The target is the KIND domain of mouse FERM and PDZ domain-containing protein 2.

Target sequence: VTLASALQVRGEALSEEEIWSLLSLAAERLLEDLRNDSSDYVVCPWSLLLSAAGGLSFQDHVSHIEAAPFKAPELLQGSNEEGQPDASQMHVYSLGMTLYWSAGFRVPPNQPLQLQEPVHSLLLAMCEDQPRRRQPLQAVLEACRIHQEEVAVYPAPASLHISRLVGLVLGTISEVERRVVEE

Starting nanobody (numbered sequentially, not by an antibody scheme): QVQLVESGGGLVQPGGSLRLSCAASGRNIFLSAINWVRQPPGKGLEWVSGIRMLNGGTVYADSVEGRFTIIRDNDKKMVYLQMTSLKTEDTAVYYCAKDKDFYYSPTLDFDSEGQGTQVTVSS

A model of the two together, with the target as the first chain:
């Protein structure tokens, strides 16, 4: 399922633990895709795929009209400004925007997001307009590692949080389909 | 910085409809909440409505809820205020404004606003 569909079915924003889990798994997958020269996509809520096994991947089609906020500013300006755009830095921006969107899902604008430090500042640093001011992907992974060490007393793997989310979403869809068949 | 330009004001009869536009430009607009505020003749600013640009969450003042709709178009960096069932009390200069914070300000302390557009509701 897409991240967008999962949140639509669940009806509430990602928790901070879910944000950390997605951040960790997405950053690892981005590194892998970058090494394999297979990262020709824009990270957004509709391109981020979650599996019931707790896996995360990206799809390369983005037909949704709301994708513009997730594209790094240098992508929209072309490759000839301020040197060559770096794919890693563009994906960090898109990932930061995607998780910020998810933290704000159905949160009214007169209410604060339910994010604590350091994850709130980390997401904002990932969304810097200037690529050279943006948190690099390796620093994002290090922040995730530090967070895992701080909560190690009750460790849960990032894939478990994703499996729980997808399991809830698929259970809701299956229940609707079961009622339709039985009628 | 963020720049905001309002348009679409005019003269309309009570019960009529009008759509205001706010063209936005600048950095980090998608992390912002954009608000409509108004200033009736001889009075102070009154907050009308707000929208979170990234996810589309909305909020309305009680005086306009059910009559006004705030809408965003992130592709065009536009925010609209669709006004219906207009009353003479809605007569004001309307401004679009950006909060100082990335998501909202509880004090409604805006750091960017446009020049305003006049809405007049009269017979």
């Amino acid at each position: 399922v897409t991240l967008a569909s999962a949140l639509q079915v669940r009806g509430e924003a990602l928790s901070e633990e879910e944000i950390w889990s997605l951040l960790s798994l997405a950053a690892e997958r981005l590194l892998e895709d970058l090494r394999n020269d297979s990262s020709d996509y824009v990270v957004c809520p509709w391109s981020l795929l979650l599996s019931a096994a707790g896996g995360l991947s990206f799809q390369d089609h983005v037909s949704h009209i709301e994708a513009a906020p997730f594209k790094a500013p240098e992508l929209l300006q072309g490759s000839n400004e301020e040197g060559q755009p770096d794919a890693s830095q563009m994906h960090v921006y898109s990932l930061g925007m995607t998780l910020y969107w998810s933290a704000g899902f159905r949160v009214p604008p007169n209410q604060p997001l339910q994010l604590q430090e350091p994850v709130h500042s980390l997401l904002l640093a990932m969304c810097e307009d200037q690529p050279r001011r943006r948190q690099p992907l390796q620093a994002v992974l290090e922040a995730c590692r530090i967070h895992q060490e701080e909560v190690a007393v009750y460790p849960a793997p990032a894939s478990l949080h994703i499996s729980r989310l997808v399991g809830l979403v698929l259970g809701t869809i299956s229940e609707v389909e079961r009622r339709v068949v039985e009628e | 910085q963020v720049q905001l330009v309002e348009s679409g004001g005019g003269l309309v009869q009570p019960g009529g409809s009008l759509r205001l536009s706010c063209a936005a430009s600048g950095r980090n607009i998608f992390l912002s909440a954009i608000n409509w505020v108004r200033q009736p003749p001889g009075k102070g600013l009154e907050w009308v409505s707000g929208i979170r640009m990234l996810n589309g969450g909305t909020v309305y003042a009680d005086s306009v809820e059910g009559r006004f709709t705030i809408i965003r178009d992130n592709d065009k960096k536009m925010v609209y205020l669709q006004m219906t069932s207009l009353k003479t009390e809605d007569t004001a200069v309307y401004y679009c404004a950006k909060d100082k914070d990335f998501y909202y300000s509880p004090t409604l302390d805006f750091d960017s606003e446009g020049q305003g557009t006049q809405v007049t509701v009269s017979s």

All structures and outcomes described here are computed predictions, and none has been measured.

## Round 1

The nanobody receives p.Arg27Thr and p.Phe30Met, where Arg27 lies against target Asp129 and Phe30 against target Pro69. The variant ranks about level with the starting design, which remains the parent. Thr27 only grazes Asp129, and Met30 shifts to target Met97, suggesting that neither original side chain is essential.

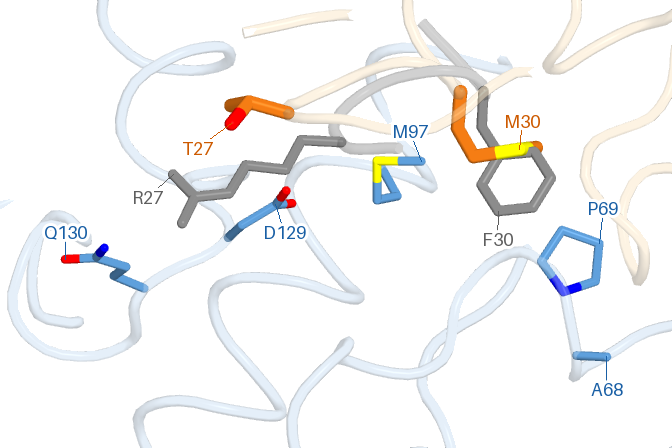
Substitutions p.Arg27Thr and p.Phe30Met (old side chains gray, new orange) with target Ala68, Pro69, Met97 and Asp129 (blue). In every panel, a dashed line is a polar contact in that particular model; the description keeps to bonds found in a majority of the models.

## Round 2

Substitutions p.Ile51Met and p.Val59Leu replace an isoleucine that brushes target Pro109 and a valine resting on target Pro109 and Asn110. The ranking hardly moves, and the parent stays. Met51 has no stable contact and Leu59 only skims the loop, so longer side chains seem to add nothing here.

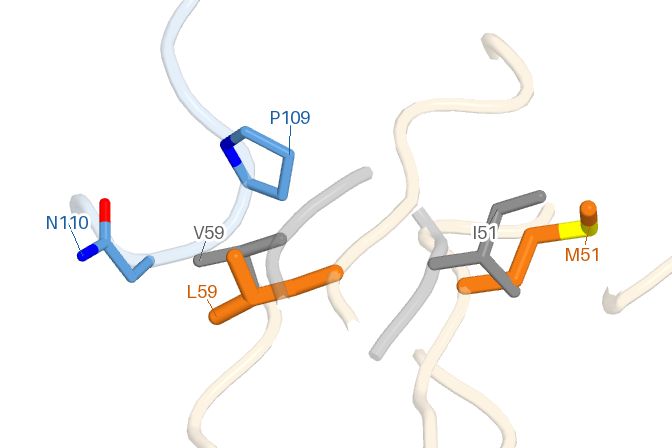
Substitutions p.Ile51Met and p.Val59Leu with target Pro109 and Asn110.

## Round 3

This round combines p.Phe30Tyr and p.Tyr104Val. In the parent, Phe30 touches target Pro69, and Tyr104 touches target Pro109 and Asn110. The variant ranks far higher and becomes the parent.

Tyr30 covers target Ala68 as well as Pro69. Val104 stays against Pro109 and forms a backbone-to-backbone hydrogen bond with it, while binder Asn55 moves its hydrogen bond from the backbone of target Gly104 to that of Trp101. A compact, β-branched valine may let the two main chains approach, although this round alone cannot separate the substitutions.

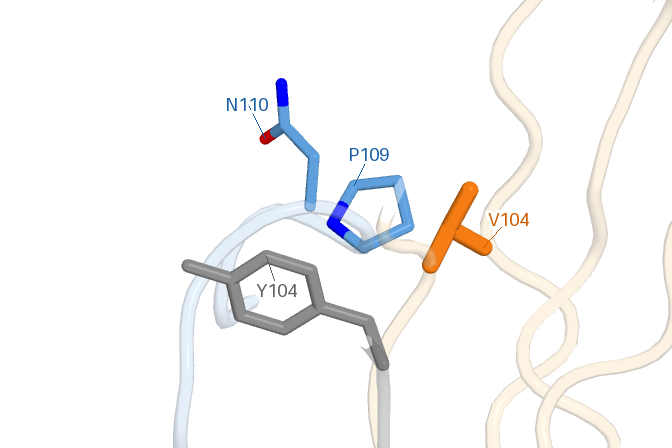
Substitution p.Tyr104Val with target Pro109 and Asn110, the old binder overlaid on the new pose.

## Round 4

Next come p.Leu54Phe and p.Tyr103Gly. Leu54 sits in a hydrophobic patch formed by target Pro69, Phe70, Met97, Tyr100 and Trp101, while Tyr103 lies along target Asn110, Gln111 and Pro112. Ranking far lower, the pair is discarded.

Phe54 keeps most of the patch but loses Pro69, and Gly103 scarcely reaches the target loop. Removal of the tyrosine ring is a plausible cause, though the bulkier residue at 54 may also contribute.

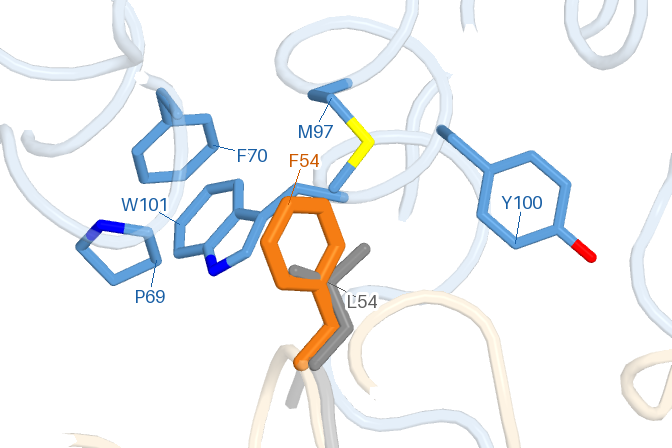
Substitution p.Leu54Phe with target Pro69, Phe70, Met97, Tyr100 and Trp101.

## Round 5

Two asparagines change, through p.Asn28Gly and p.Asn55Asp. Asn28 lightly touches target Cys127 and Asp129, whereas Asn55 hydrogen-bonds to the backbone of target Trp101 and rests on target Gly104. The rank is essentially unchanged, so neither is kept. The Gly28 backbone bonds to Asp129, and Asp55 touches Trp101 without the hydrogen bond. Gain and loss may offset each other.

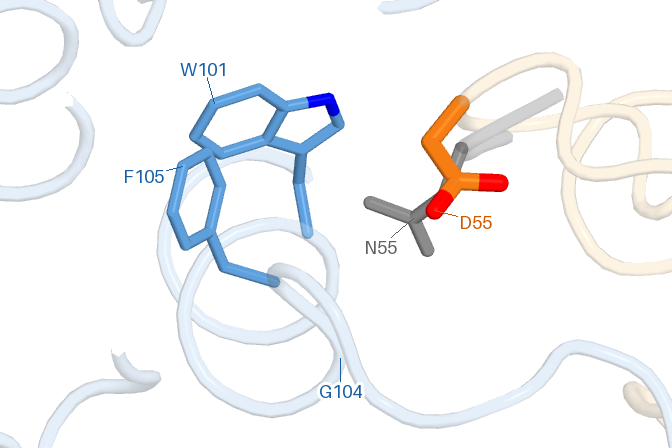
Substitution p.Asn55Asp with target Trp101, Gly104 and Phe105.

## Round 6

Substitution p.Arg27Asp reverses the charge of a residue lying against target Pro73 and Asp129. Variant and parent rank about equally, and the parent is retained. Asp27 puts a negative charge near Asp129, while binder Asn28 gains hydrogen bonds to target Tyr93 and Asp129. These bonds may compensate, or solvent may screen the repulsion.

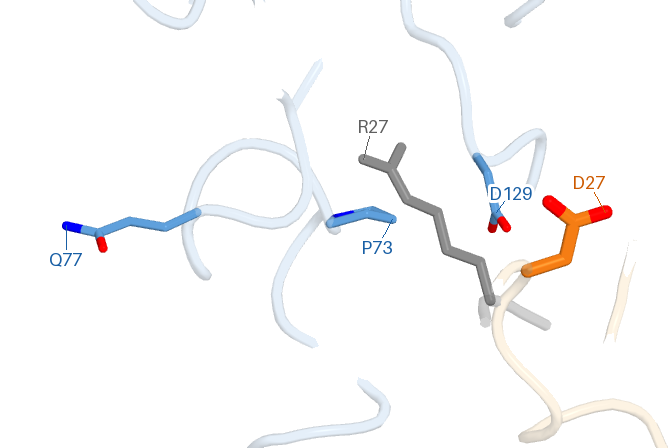
Substitution p.Arg27Asp with target Pro73, Gln77 and Asp129.

## Round 7

The reversion p.Tyr30Phe removes the hydroxyl from a ring contacting target Ala68 and Pro69. It makes no appreciable difference to the rank, and Tyr30 stays. Phe30 keeps the Pro69 contact alone. The hydroxyl thus appears dispensable, which points to Val104 as the main source of the gain in round 3.

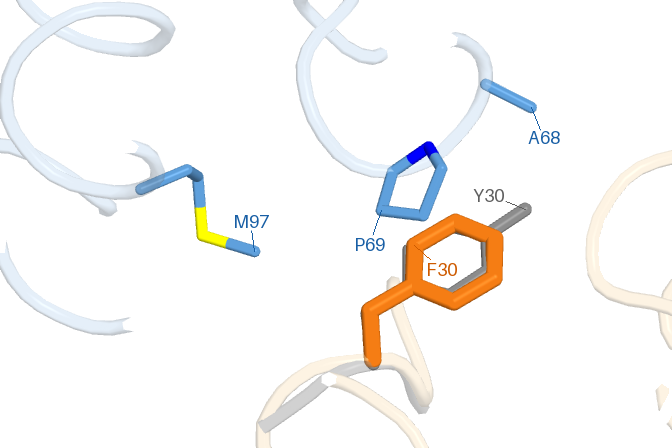
Substitution p.Tyr30Phe with target Ala68, Pro69 and Met97.

## Round 8

With p.Phe102Tyr, a hydroxyl is added to the ring that meets target Leu124. This variant ranks slightly higher and is the new parent. Tyr102 still meets Leu124, and elsewhere binder Asn28 gains hydrogen bonds to target Tyr93 and Asp129. Those bonds also appear in rounds 6 and 7 without benefit, so the contacts do not readily explain the small rise.

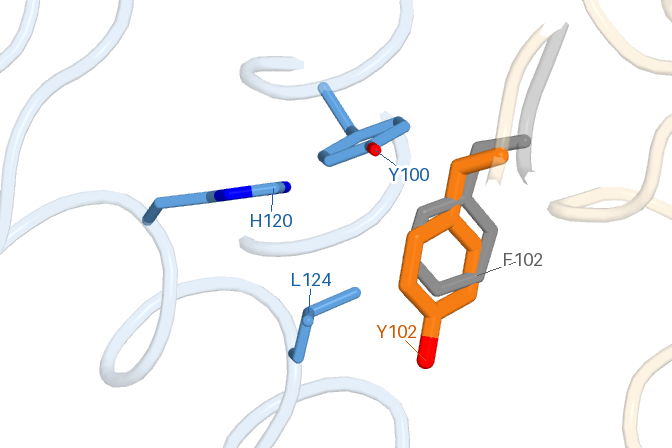
Substitution p.Phe102Tyr with target Tyr100, His120 and Leu124.

## Round 9

Made alone, p.Asn28Gly alters a residue that hydrogen-bonds to target Tyr93 and, through its backbone, to target Asp129. The result ranks alongside the parent and is not adopted. Gly28 preserves the backbone bond, which needs no side chain, and the lost Tyr93 bond seems to matter little.

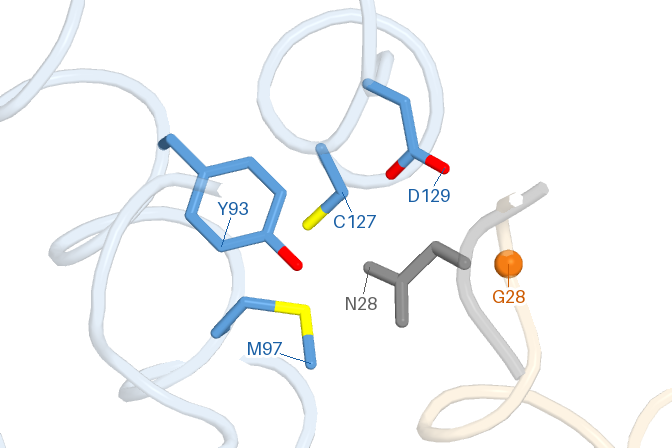
Substitution p.Asn28Gly with target Tyr93, Cys127 and Asp129.

## Round 10

The pair p.Asn28Gly and p.Asn55Asp returns, now on the Tyr102 parent. Here Asn28 bonds to target Tyr93 and Asp129, and Asn55 to the backbone of target Trp101. The variant ranks lower and is dropped.

Gly28 retains only the Asp129 bond, Asp55 makes little contact, and binder Leu54 loses target Pro69 and Tyr100. Aspartate lacks the hydrogen-bond donor of asparagine, and giving up polar contacts at both sites may loosen the hydrophobic packing.

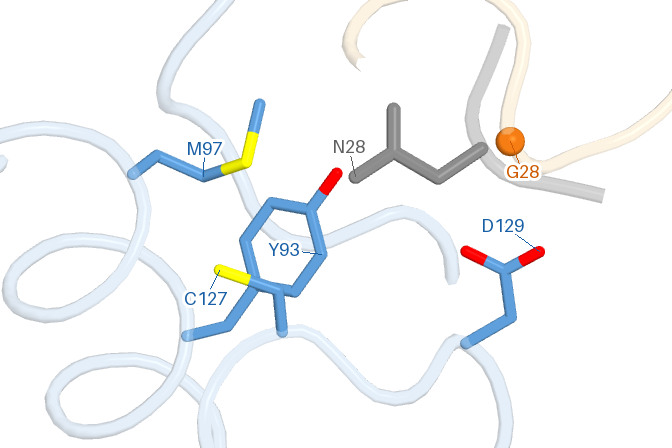
Substitution p.Asn28Gly with target Tyr93, Met97, Cys127 and Asp129.

## Round 11

Substitutions p.Asn55Phe and p.Tyr103Met replace the amide bonded to target Trp101 and the ring spanning target Asn110 to Pro112. Together they rank far lower, leaving the parent in place.

Phe55 contacts target Tyr100, Trp101, Gly104 and Leu113 but lacks the hydrogen bond, and binder Leu54 again loses Pro69 and Tyr100. Met103 keeps Gln111 and Pro112 but not Asn110. Phenylalanine may crowd its neighbor, and flexible methionine may be a poor stand-in for a flat ring; their effects cannot be separated.

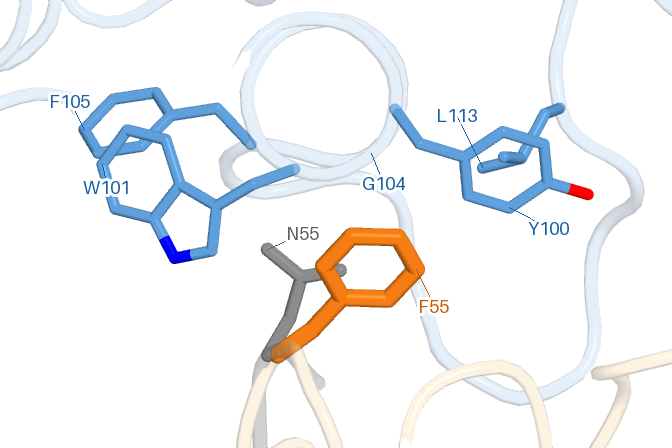
Substitution p.Asn55Phe with target Tyr100, Trp101, Gly104 and Leu113.

## Round 12

On its own, p.Asn55Asp puts a carboxylate in place of the amide contacting target Trp101 and Gly104. The rank holds about steady, and Asn55 is retained. Asp55 makes only marginal contact with either residue. Its missing hydrogen bond appears tolerable, so the decline in round 10 probably requires both substitutions on this parent.

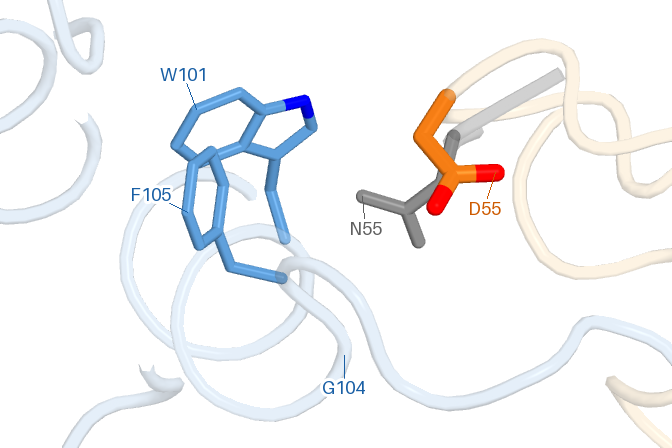
Substitution p.Asn55Asp beside target Trp101, Gly104 and Phe105.

## Round 13

Here p.Tyr30Phe accompanies p.Tyr103Gly. Tyr30 contacts target Ala68 and Pro69, and Tyr103 covers target Asn110 to Pro112. The design ranks far lower than the parent and is set aside.

Phe30 keeps Pro69, but Gly103 merely brushes the loop. Since p.Tyr30Phe is neutral in round 7, the glycine is the likely cause, consistent with round 4. It removes a broad packing surface and may make the binder loop more mobile.

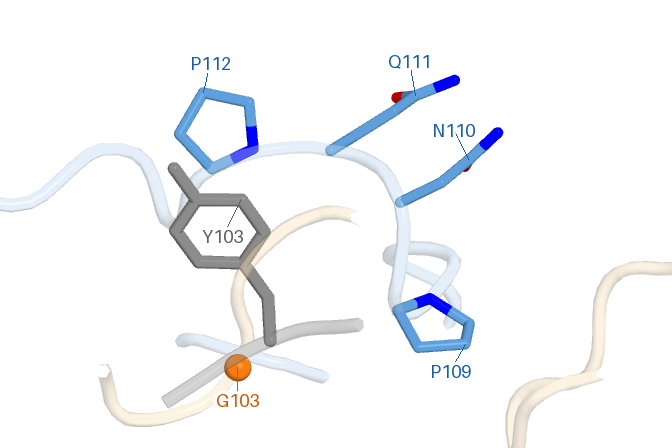
Substitution p.Tyr103Gly with target Pro109, Asn110, Gln111 and Pro112.

## Round 14

Substitution p.Asn55His introduces an imidazole where asparagine bonds to target Trp101 and touches target Gly104. No real change in rank follows, and the parent stands. His55 keeps the bond to the Trp101 backbone and lies against both residues, probably because a ring nitrogen can act as a donor much as the amide does.

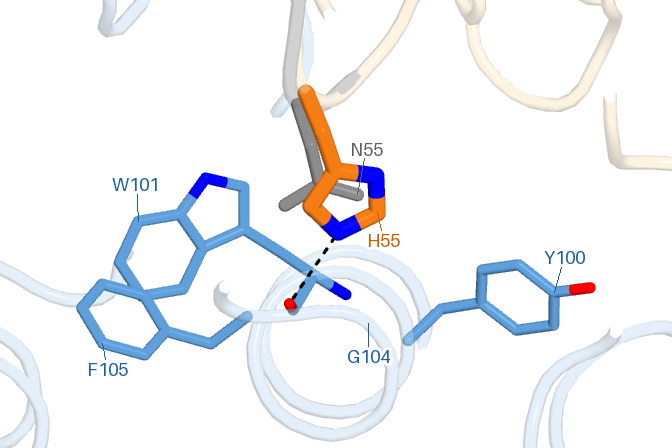
Substitution p.Asn55His with target Tyr100, Trp101 and Gly104.

## Round 15

Substitutions p.Asp101Glu and p.Pro106Gly affect two binder residues with no persistent target contact. The pair ranks slightly higher and is carried forward. Neither new residue engages the target steadily, so contacts offer no explanation. An altered conformation of the loop carrying binder residues 102 to 104 is one possibility.

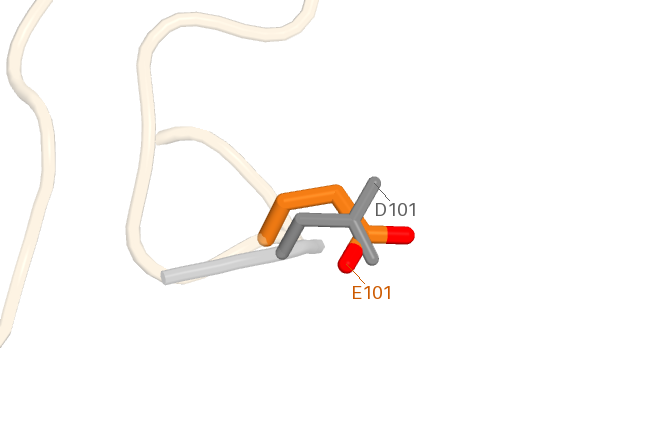
Substitution p.Asp101Glu, with no target residue near enough to draw.

## Round 16

The parent receives p.Arg27Asn and p.Tyr102Met, where Arg27 grazes target Asp129 and Tyr102 rests on target Leu124. The two designs rank about the same, and the parent is kept. Asn27 settles against Asp129, while Met102 reaches target Tyr100 as well as Leu124, suggesting that position 102 need not be aromatic.

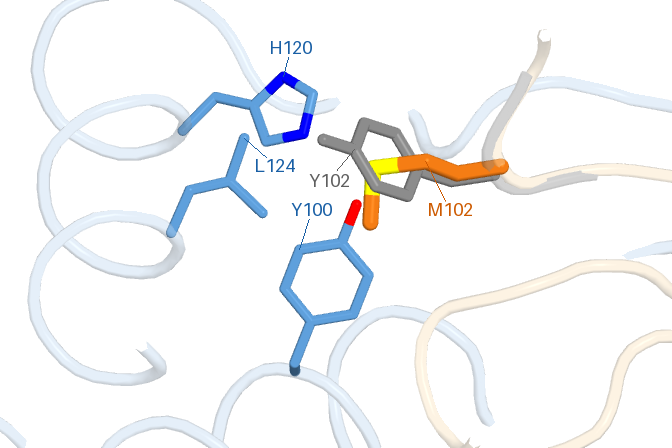
Substitution p.Tyr102Met with target Tyr100, His120 and Leu124.

## Final design and target preferences

The best design is the round 15 variant, carrying p.Phe30Tyr, p.Asp101Glu, p.Phe102Tyr, p.Tyr104Val and p.Pro106Gly. It ranks far higher than the start, and its interface is predicted with confidence.

Final sequence: QVQLVESGGGLVQPGGSLRLSCAASGRNIYLSAINWVRQPPGKGLEWVSGIRMLNGGTVYADSVEGRFTIIRDNDKKMVYLQMTSLKTEDTAVYYCAKDKEYYVSGTLDFDSEGQGTQVTVSS

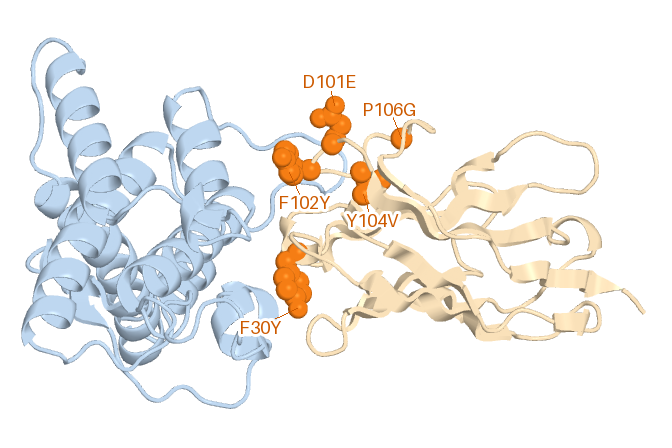
The final complex, with the target pale blue, the binder pale orange and side chains differing from the start as orange spheres.

The predictions favor a binder that holds two target surfaces. Along the target loop from Pro109 to Pro112, they favor tyrosine at binder position 103 and a compact valine at 104, whose backbone bonds to Pro109. Binder Arg52 and Val59 also contact this loop. On the helical patch around target Met97 and Tyr100, binder Leu31 and Leu54 supply hydrophobic packing, although Leu31, like Arg52, is never varied.

Binder position 55 accommodates a polar residue, with asparagine or histidine preserving the bond to target Trp101. Position 30 accepts either aromatic ring tested, position 102 slightly prefers tyrosine to phenylalanine, and position 27 is permissive. The predictions argue most clearly against glycine at 103. They also disfavor phenylalanine at 55 combined with methionine at 103 and, once Tyr102 is present, glycine at 28 combined with aspartate at 55.